# Designing a minibinder against an Enterobacter photo-lyase-related protein

The target was the deoxyribodipyrimidine photo-lyase-related protein from Enterobacter.

Target sequence: MTELRLILGDQLNPHHSWFDACNPNVIYVMLELRAETAYVLHHAQKVIAIFAAMRAFASALKEKGHRVRYVRLSDGSNRGALEDNLNALVAHYGADRVIWQEPDEWRLDTQLQAWANAASVETACVSSEHFFTHP

Starting binder: SSERKEKMLKEVDEMFKDLLGEIEPIIREVLKERGYSEEEIEEILEEAREAAEEHKERMKEIILRSN

Structure prediction before any mutation:
Amino acid sequence: MTELRLILGDQLNPHHSWFDACNPNVIYVMLELRAETAYVLHHAQKVIAIFAAMRAFASALKEKGHRVRYVRLSDGSNRGALEDNLNALVAHYGADRVIWQEPDEWRLDTQLQAWANAASVETACVSSEHFFTHP
Amino acid sequence: SSERKEKMLKEVDEMFKDLLGEIEPIIREVLKERGYSEEEIEEILEEAREAAEEHKERMKEIILRSN
């Protein structure tokens, strides 16, 4: 009944088929993770740019009527790690499914697959649709 | 439309203020854990603030030129 859809920082595509229509059973989840700040040494500007783009994208989705759960770095509910946040959100919403788009990074793909193998809810990975539109 | 643009510009200002206020303490903590000096940390943070200002200005320019 309730489906969580995780949007990663490099998946800010407003033309993805996910966003074609509002669905009251879907909650889009976006997380600002402490682990991403670990790459800050020569990438602080990149982390800031990514989080700013994510906040703007979430605002645009909300303006169109989509349900969005955005977890900021400073939110008291932020558990820091991807897995801990997903587990908490599944419990909070009583979610039946968690879906994400194919990550571009092998590390993140491995992390999500490992989480899914241990998850108590249905999980799925769908296309990022990066190849459907050429700028 | 003038009122909508002004609201969007204010929202961009607030977003970057909020984001910097949230991320700078975390960046400082991470850099301290890795052995950076206070002087080095401040240099990295100042560069990040300058980059954020550039991104904010680009977002504002897009808003101002939209029709």

Nothing was measured at the bench; all structures and effects on binding are a model's predictions.

## 1. Glu22→Leu and Arg34→Ala

With Glu22→Leu and Arg34→Ala, both in the binder's first helix, predicted binding fell sharply, and the variant could not be placed reliably on the target. In the parent, here the starting design, Glu22 formed salt bridges with target Arg55 and Arg72 and hydrogen-bonded to Ser74. Binder Arg34 hydrogen-bonded to the backbone of target Ala38 and lay against Leu41. Neither replacement could make those polar bonds, so either may have been responsible.

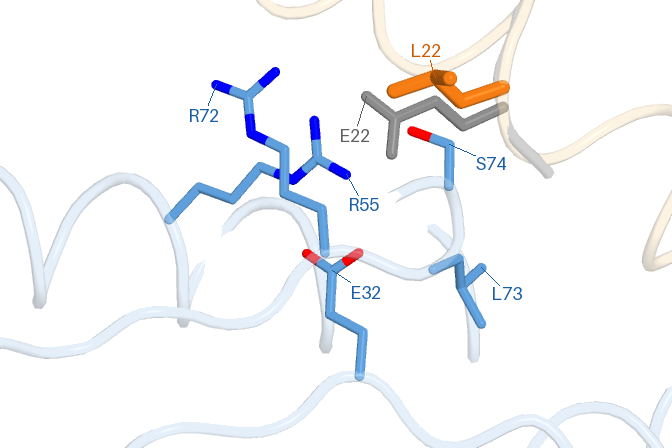
Glu22→Leu overlaid on the parent's pose near target Arg55, Arg72 and Ser74, with the old side chain gray, the new one orange and target residues blue. In every panel, a dashed line is a polar contact in that particular model; the text goes by what most predictions agree on, which may be fewer bonds.

## 2. Phe16→Val and Arg34→Val

Phe16→Val with Arg34→Val was predicted to impair binding severely, leaving no trustworthy pose. Binder Phe16 had rested on target Ala52, which a short valine might not reach. Valine at 34 also gave up the hydrogen bond to the target backbone. The two effects could not be separated.

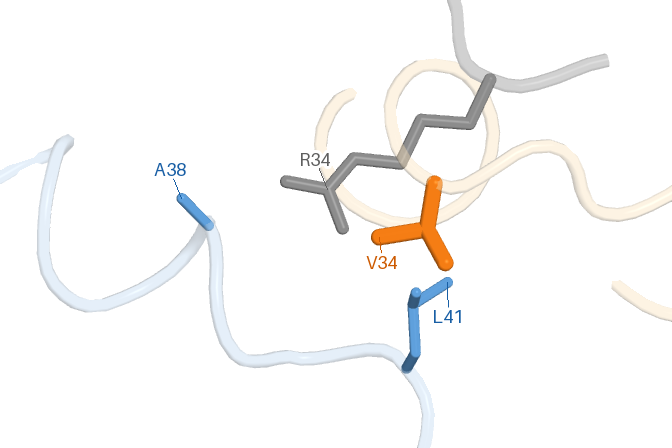
Arg34→Val overlaid on the parent's pose beside target Ala38 and Leu41.

## 3. Leu19→Asn and Arg34→Ser

The binder bearing Leu19→Asn and Arg34→Ser was predicted to engage the target far less tightly than the parent, again without a dependable pose. Leu19 had sat among target Ile48, Phe51, Ala52 and Arg55, a largely greasy patch where an amide would be costly to bury. Binder Arg34 had now been replaced in three poor variants, which suggested that it mattered, although it was never changed alone.

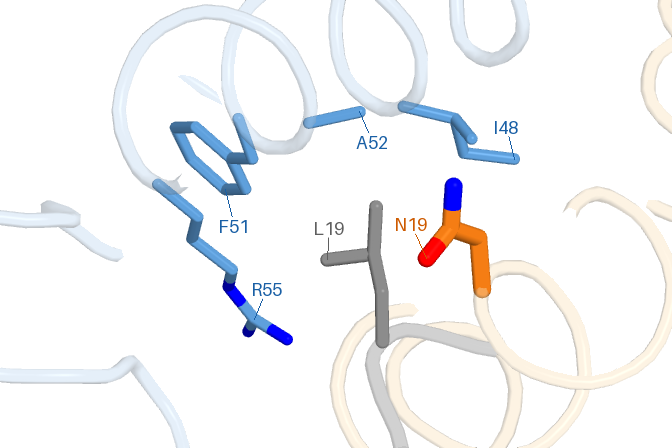
Leu19→Asn with target Ile48, Phe51, Ala52 and Arg55.

## 4. Glu22→Asp and Ile26→Thr

For Glu22→Asp and Ile26→Thr, the prediction was that binding held, and the parent was kept. Asp22 preserved the bonds to target Arg55, Arg72 and Ser74 and no longer crowded the like charge of target Glu32. Thr26 stayed on target Thr37 and Leu73 but let go of target Arg34, which binder Val30 and Glu33 picked up. Binder Leu19, Ile23 and Met59 each lost a hydrophobic contact, so gains and losses may have cancelled.

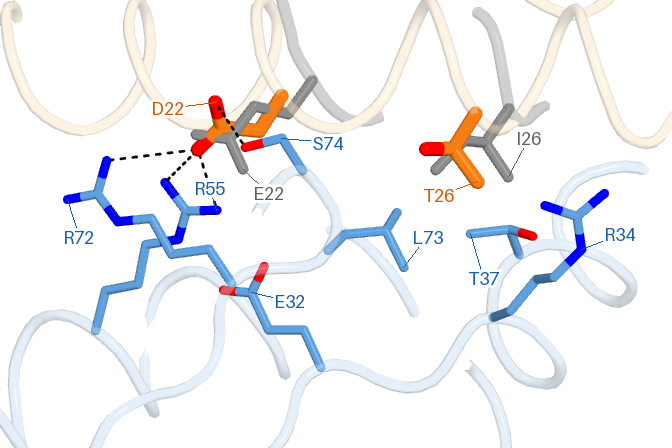
Glu22→Asp and Ile26→Thr among target Arg34, Thr37, Arg55, Arg72, Leu73 and Ser74.

## 5. Val30→Ile and His55→Val

Val30→Ile with His55→Val was predicted to improve binding, and this variant became the parent. Val30 had only grazed target Thr37 and Val40, whereas the longer isoleucine settled on Ala38. In the second helix, Val55 kept the histidine's contact with target Ala49. Binder Ala52 now met target Ile48 and Glu54 hydrogen-bonded to target Gln45, while Leu19 and Ile23 lost some packing. A closer seating of the second helix may have helped, but neither edit could claim the gain alone.

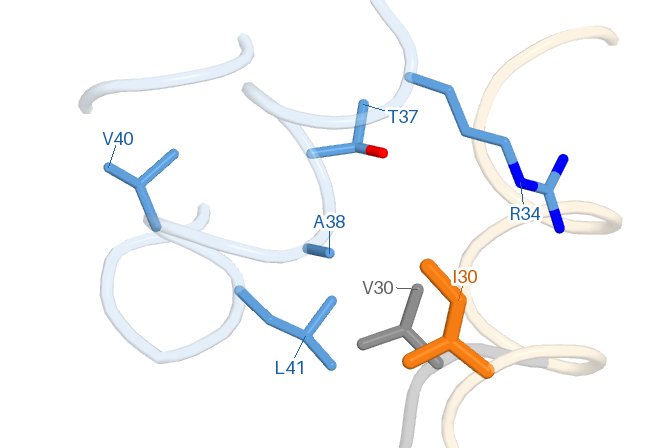
Val30→Ile near target Arg34, Thr37, Ala38, Val40 and Leu41.

## 6. Leu20→Ile and Glu54→Leu

Carrying Leu20→Ile and Glu54→Leu, the binder was expected to hold the target less tightly than the parent did. Ile20 turned a glancing contact with target Ile48 into proper packing, but Leu54 lost the hydrogen bond to target Gln45 and found nothing in its place. The salt bridge from binder Glu29 to target Arg34 also went, as did Glu22's packing on target Arg72. Together these losses seemingly outweighed the new contact.

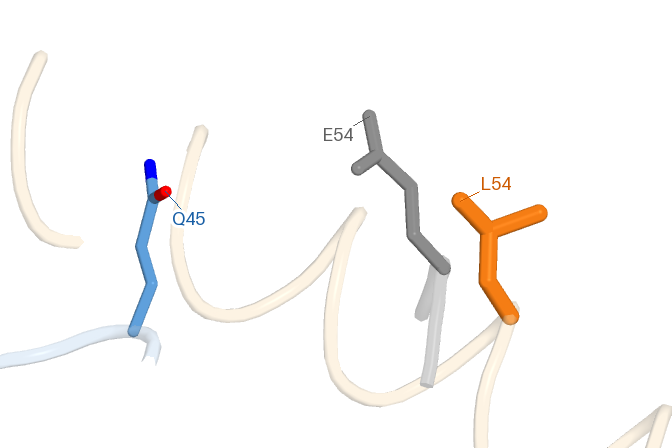
Glu54→Leu beside target Gln45.

## 7. Glu22→Asp and Ile27→Leu

When Glu22→Asp was paired with Ile27→Leu, modelled binding improved, and both edits were carried forward. Asp22 kept the salt bridge to target Arg55 and a hydrogen bond to Ser74, lost Arg72, and remained near target Glu32. Position 27 shifted its packing from target Leu41 to Val40. Leucine may have fitted that surface better, but the contacts offered no clear explanation.

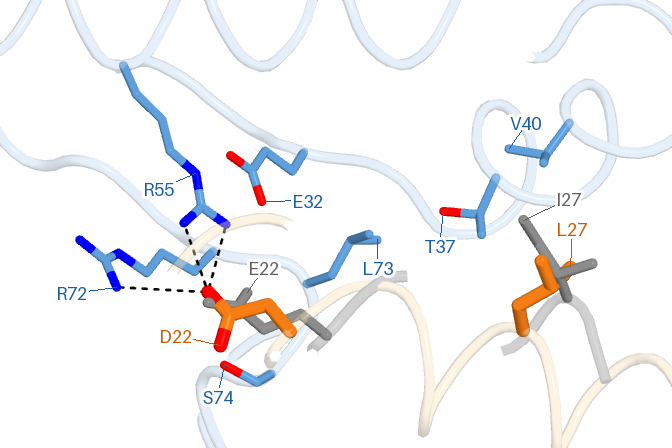
Glu22→Asp and Ile27→Leu with target Val40, Arg55, Arg72 and Ser74.

## 8. Asp22→Tyr and Val55→Met

Asp22→Tyr with Val55→Met did great damage to predicted binding, and no convincing complex emerged. Tyrosine put a bulky, neutral ring where a carboxylate had paired with target Arg55. Binder Val55 had nestled against target Gln45, Ile48 and Ala49, where a longer methionine might not fit. Both variants that removed the acid at 22 had fared badly, though each carried a second edit.

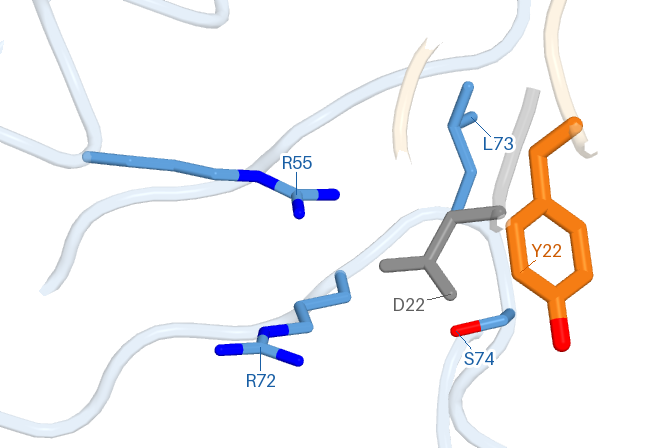
Asp22→Tyr near target Arg55, Arg72, Leu73 and Ser74.

## 9. Lys32→Glu

The binder bearing Lys32→Glu was predicted to bind more tightly than the parent, and replaced it. Neither side chain at this first-helix position touched the target consistently, so contacts did not account for the gain. The charge reversal may have stabilized the binder's own fold or suited the target's arginines at long range.

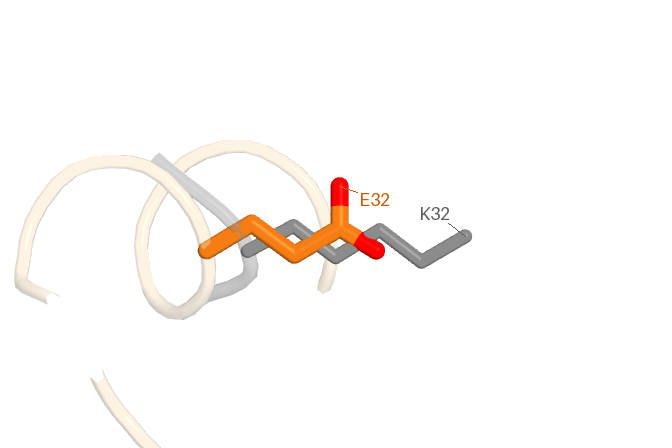
Lys32→Glu, with no target residue close enough to be drawn.

## 10. Arg58→Lys

After Arg58→Lys, in the second helix, computed binding was about the same, and the arginine stayed. Arg58 had hydrogen-bonded to target Gln45, which the shorter lysine only brushed. That bond apparently contributed little.

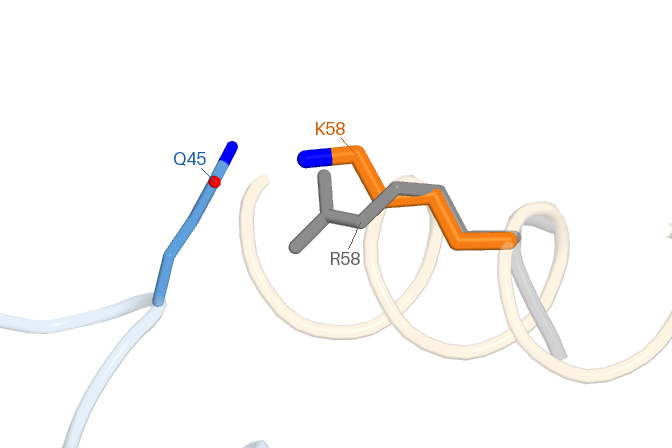
Arg58→Lys beside target Gln45.

## 11. Ile23→Lys and Ala51→Asp

Ile23→Lys with Ala51→Asp was expected to weaken binding drastically, and the pose became uncertain. Binder Ile23 had leaned on target Phe51, and binder Ala51 had fitted against target Ala44 and Gln45. Each edit put a charge into a closely packed site, where shedding water is expensive, so either could have disrupted the interface.

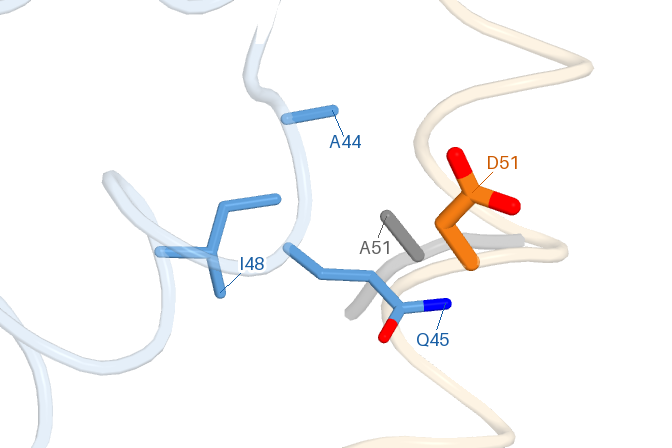
Ala51→Asp overlaid on the parent's pose near target Ala44, Gln45 and Ile48.

## 12. Asp18→Glu and Glu54→Ile

With Asp18→Glu and Glu54→Ile, the binder was expected to grip more tightly, and it became the parent. Asp18 had been only marginally in touch with target Arg55 and Arg72; the longer glutamate made a salt bridge to Arg72. Ile54 gave up the hydrogen bond to target Gln45 but still packed against it, unlike the leucine of variant 6. The salt bridge was a plausible, though untested, source of the gain, and the hydrogen bond seemed dispensable.

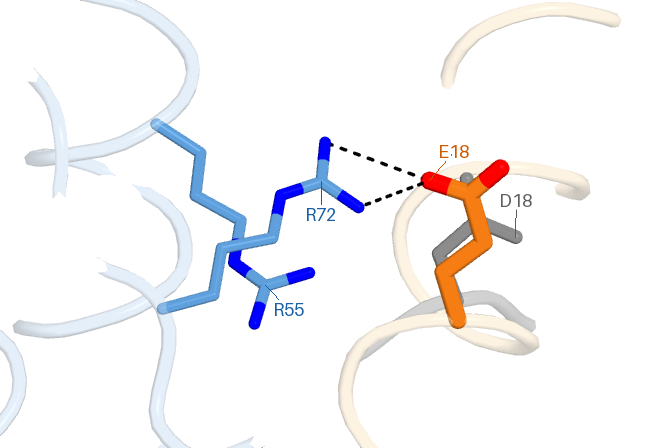
Asp18→Glu with target Arg55 and Arg72.

## 13. Glu29→Leu

For Glu29→Leu, the prediction was weaker binding, and the edit was dropped. Binder Glu29 had formed a salt bridge with target Arg34, whereas leucine made no lasting contact. As the only edit, it was good evidence that an acid was useful on this part of the first helix.

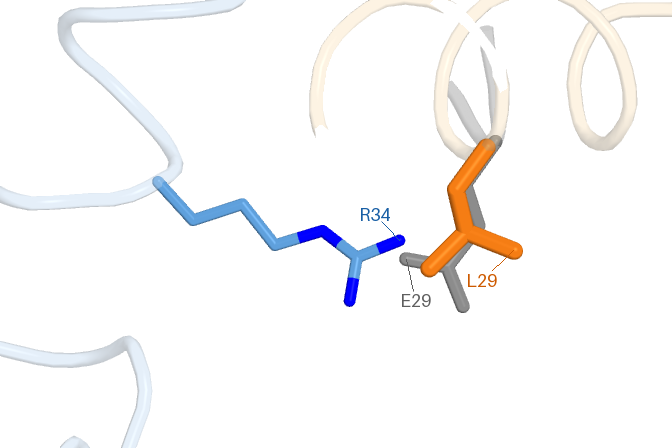
Glu29→Leu beside target Arg34.

## 14. Arg4→Ala and Leu31→Met

Arg4→Ala with Leu31→Met made little difference to computed binding, and neither was kept. Binder Arg4 had paired with target Glu63 in the starting design but was by now disengaged, as was the alanine. Met31 covered target Leu41 much as leucine had, and binder Leu27 gained a contact there too. That site seemed content with either hydrophobic side chain.

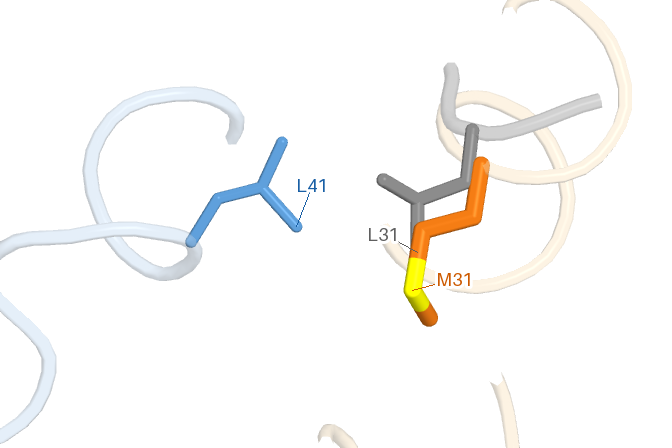
Leu31→Met against target Leu41.

## 15. Ile26→Thr and Leu45→Gln

The binder bearing Ile26→Thr and Leu45→Gln engaged the target more tightly in the model, and became the parent. Thr26 kept the contact with target Thr37 and added Leu73, while Tyr36, in the binder's loop, regained target Leu41. Binder position 45, in the second helix, made no persistent contact as either residue. Thr26 had also appeared in variant 4, which brought no gain, so the benefit may have depended on the intervening edits or come from the glutamine.

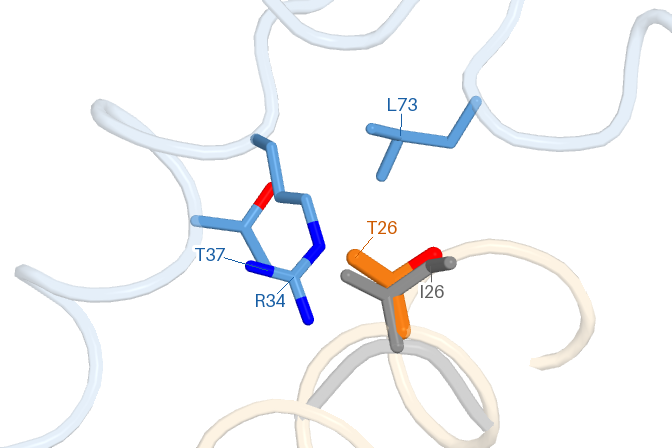
Ile26→Thr with target Arg34, Thr37 and Leu73.

## 16. Phe16→Leu

With Phe16→Leu, predicted binding held, and the parent was retained. The ring had packed on target Ile48 and Ala52, which leucine only skimmed. An aromatic side chain therefore seemed unnecessary here, at least in this parent.

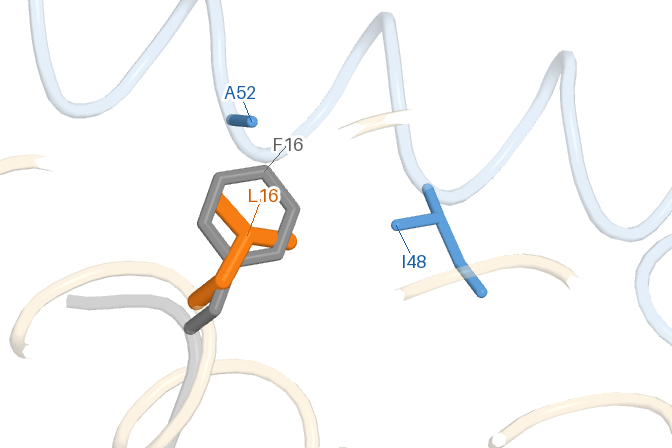
Phe16→Leu near target Ile48 and Ala52.

## 17. Ile44→Val and Val55→Thr

Ile44→Val with Val55→Thr, both in the second helix, was predicted to impair binding, and the pair was set aside. Val44 still reached target Leu41, but Thr55 kept only Ala49, losing target Gln45 and Ile48. Binder Phe16 and Ala52 also came off Ile48, although binder Ala51 moved onto it, and Arg58 lost its hydrogen bond. Threonine resembles valine in shape, so its hydroxyl was the likelier culprit on this nonpolar surface, though the edits were not tested separately.

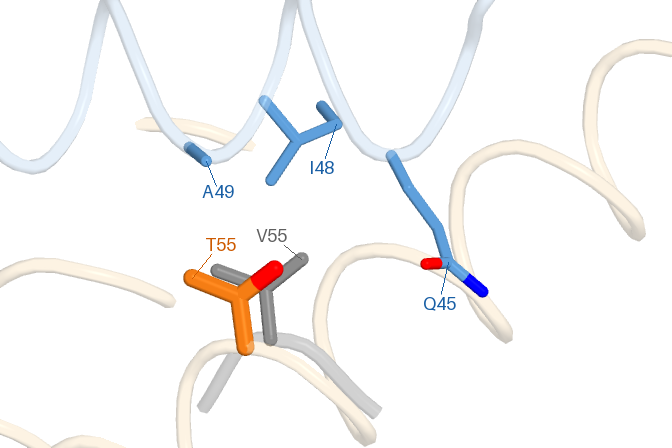
Val55→Thr with target Gln45, Ile48 and Ala49.

## What the target wants from a binder

The best design was variant 15, with a confidently modelled interface and far better predicted binding than the start. It carried Asp18→Glu, Glu22→Asp, Ile26→Thr, Ile27→Leu, Val30→Ile, Lys32→Glu, Leu45→Gln, Glu54→Ile and His55→Val.

Final binder: SSERKEKMLKEVDEMFKELLGDIEPTLREILEERGYSEEEIEEIQEEAREAAEIVKERMKEIILRSN

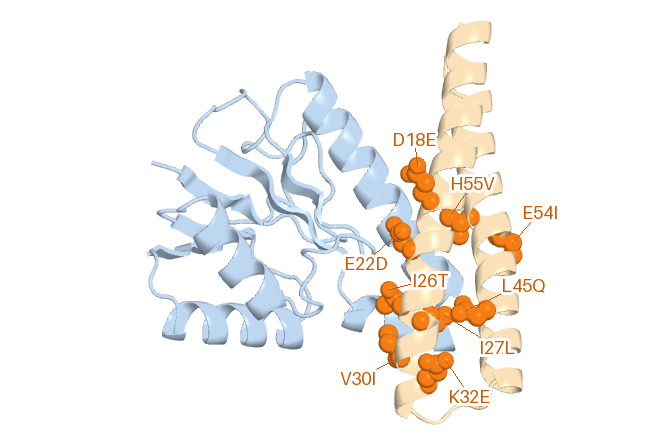
The final complex, with the target pale blue, the binder pale orange and side chains that differ from the start as orange spheres.

The predictions favored a hydrophobic center, with binder Met15, Phe16, Leu19 and Ile23 covering target Ile48, Phe51 and Ala52. Opposite target Ala44, Gln45, Ile48 and Ala49, they favored compact nonpolar residues: binder Ala51, Ala52, Ile54 and Val55. Binder Leu27, Ile30, Leu31, Tyr36 and Ile44 extended the packing over the target stretch from Thr37 to Leu41, and threonine served at 26. Leucine at 16 and methionine at 31 were tolerated.

Around this surface, the models preferred acids facing the target's arginines: Glu18 for Arg72, Asp22 for Arg55 and neighboring Ser74, and Glu29 or Glu33 for Arg34. Glu33 held that last bridge in the final model, but replacing Glu29 had been costly. Glutamate was also preferred to lysine at binder position 32, away from the contact surface.

The predictions argued against removing the acid at 22 or 29, placing polar or charged side chains at 19, 23 or 51, and exchanging Val55 for methionine or threonine. They also cautioned against replacing binder Arg34, although it made no steady contact in the final complex. Apart from position 29, these warnings rested on paired edits and were correspondingly less certain.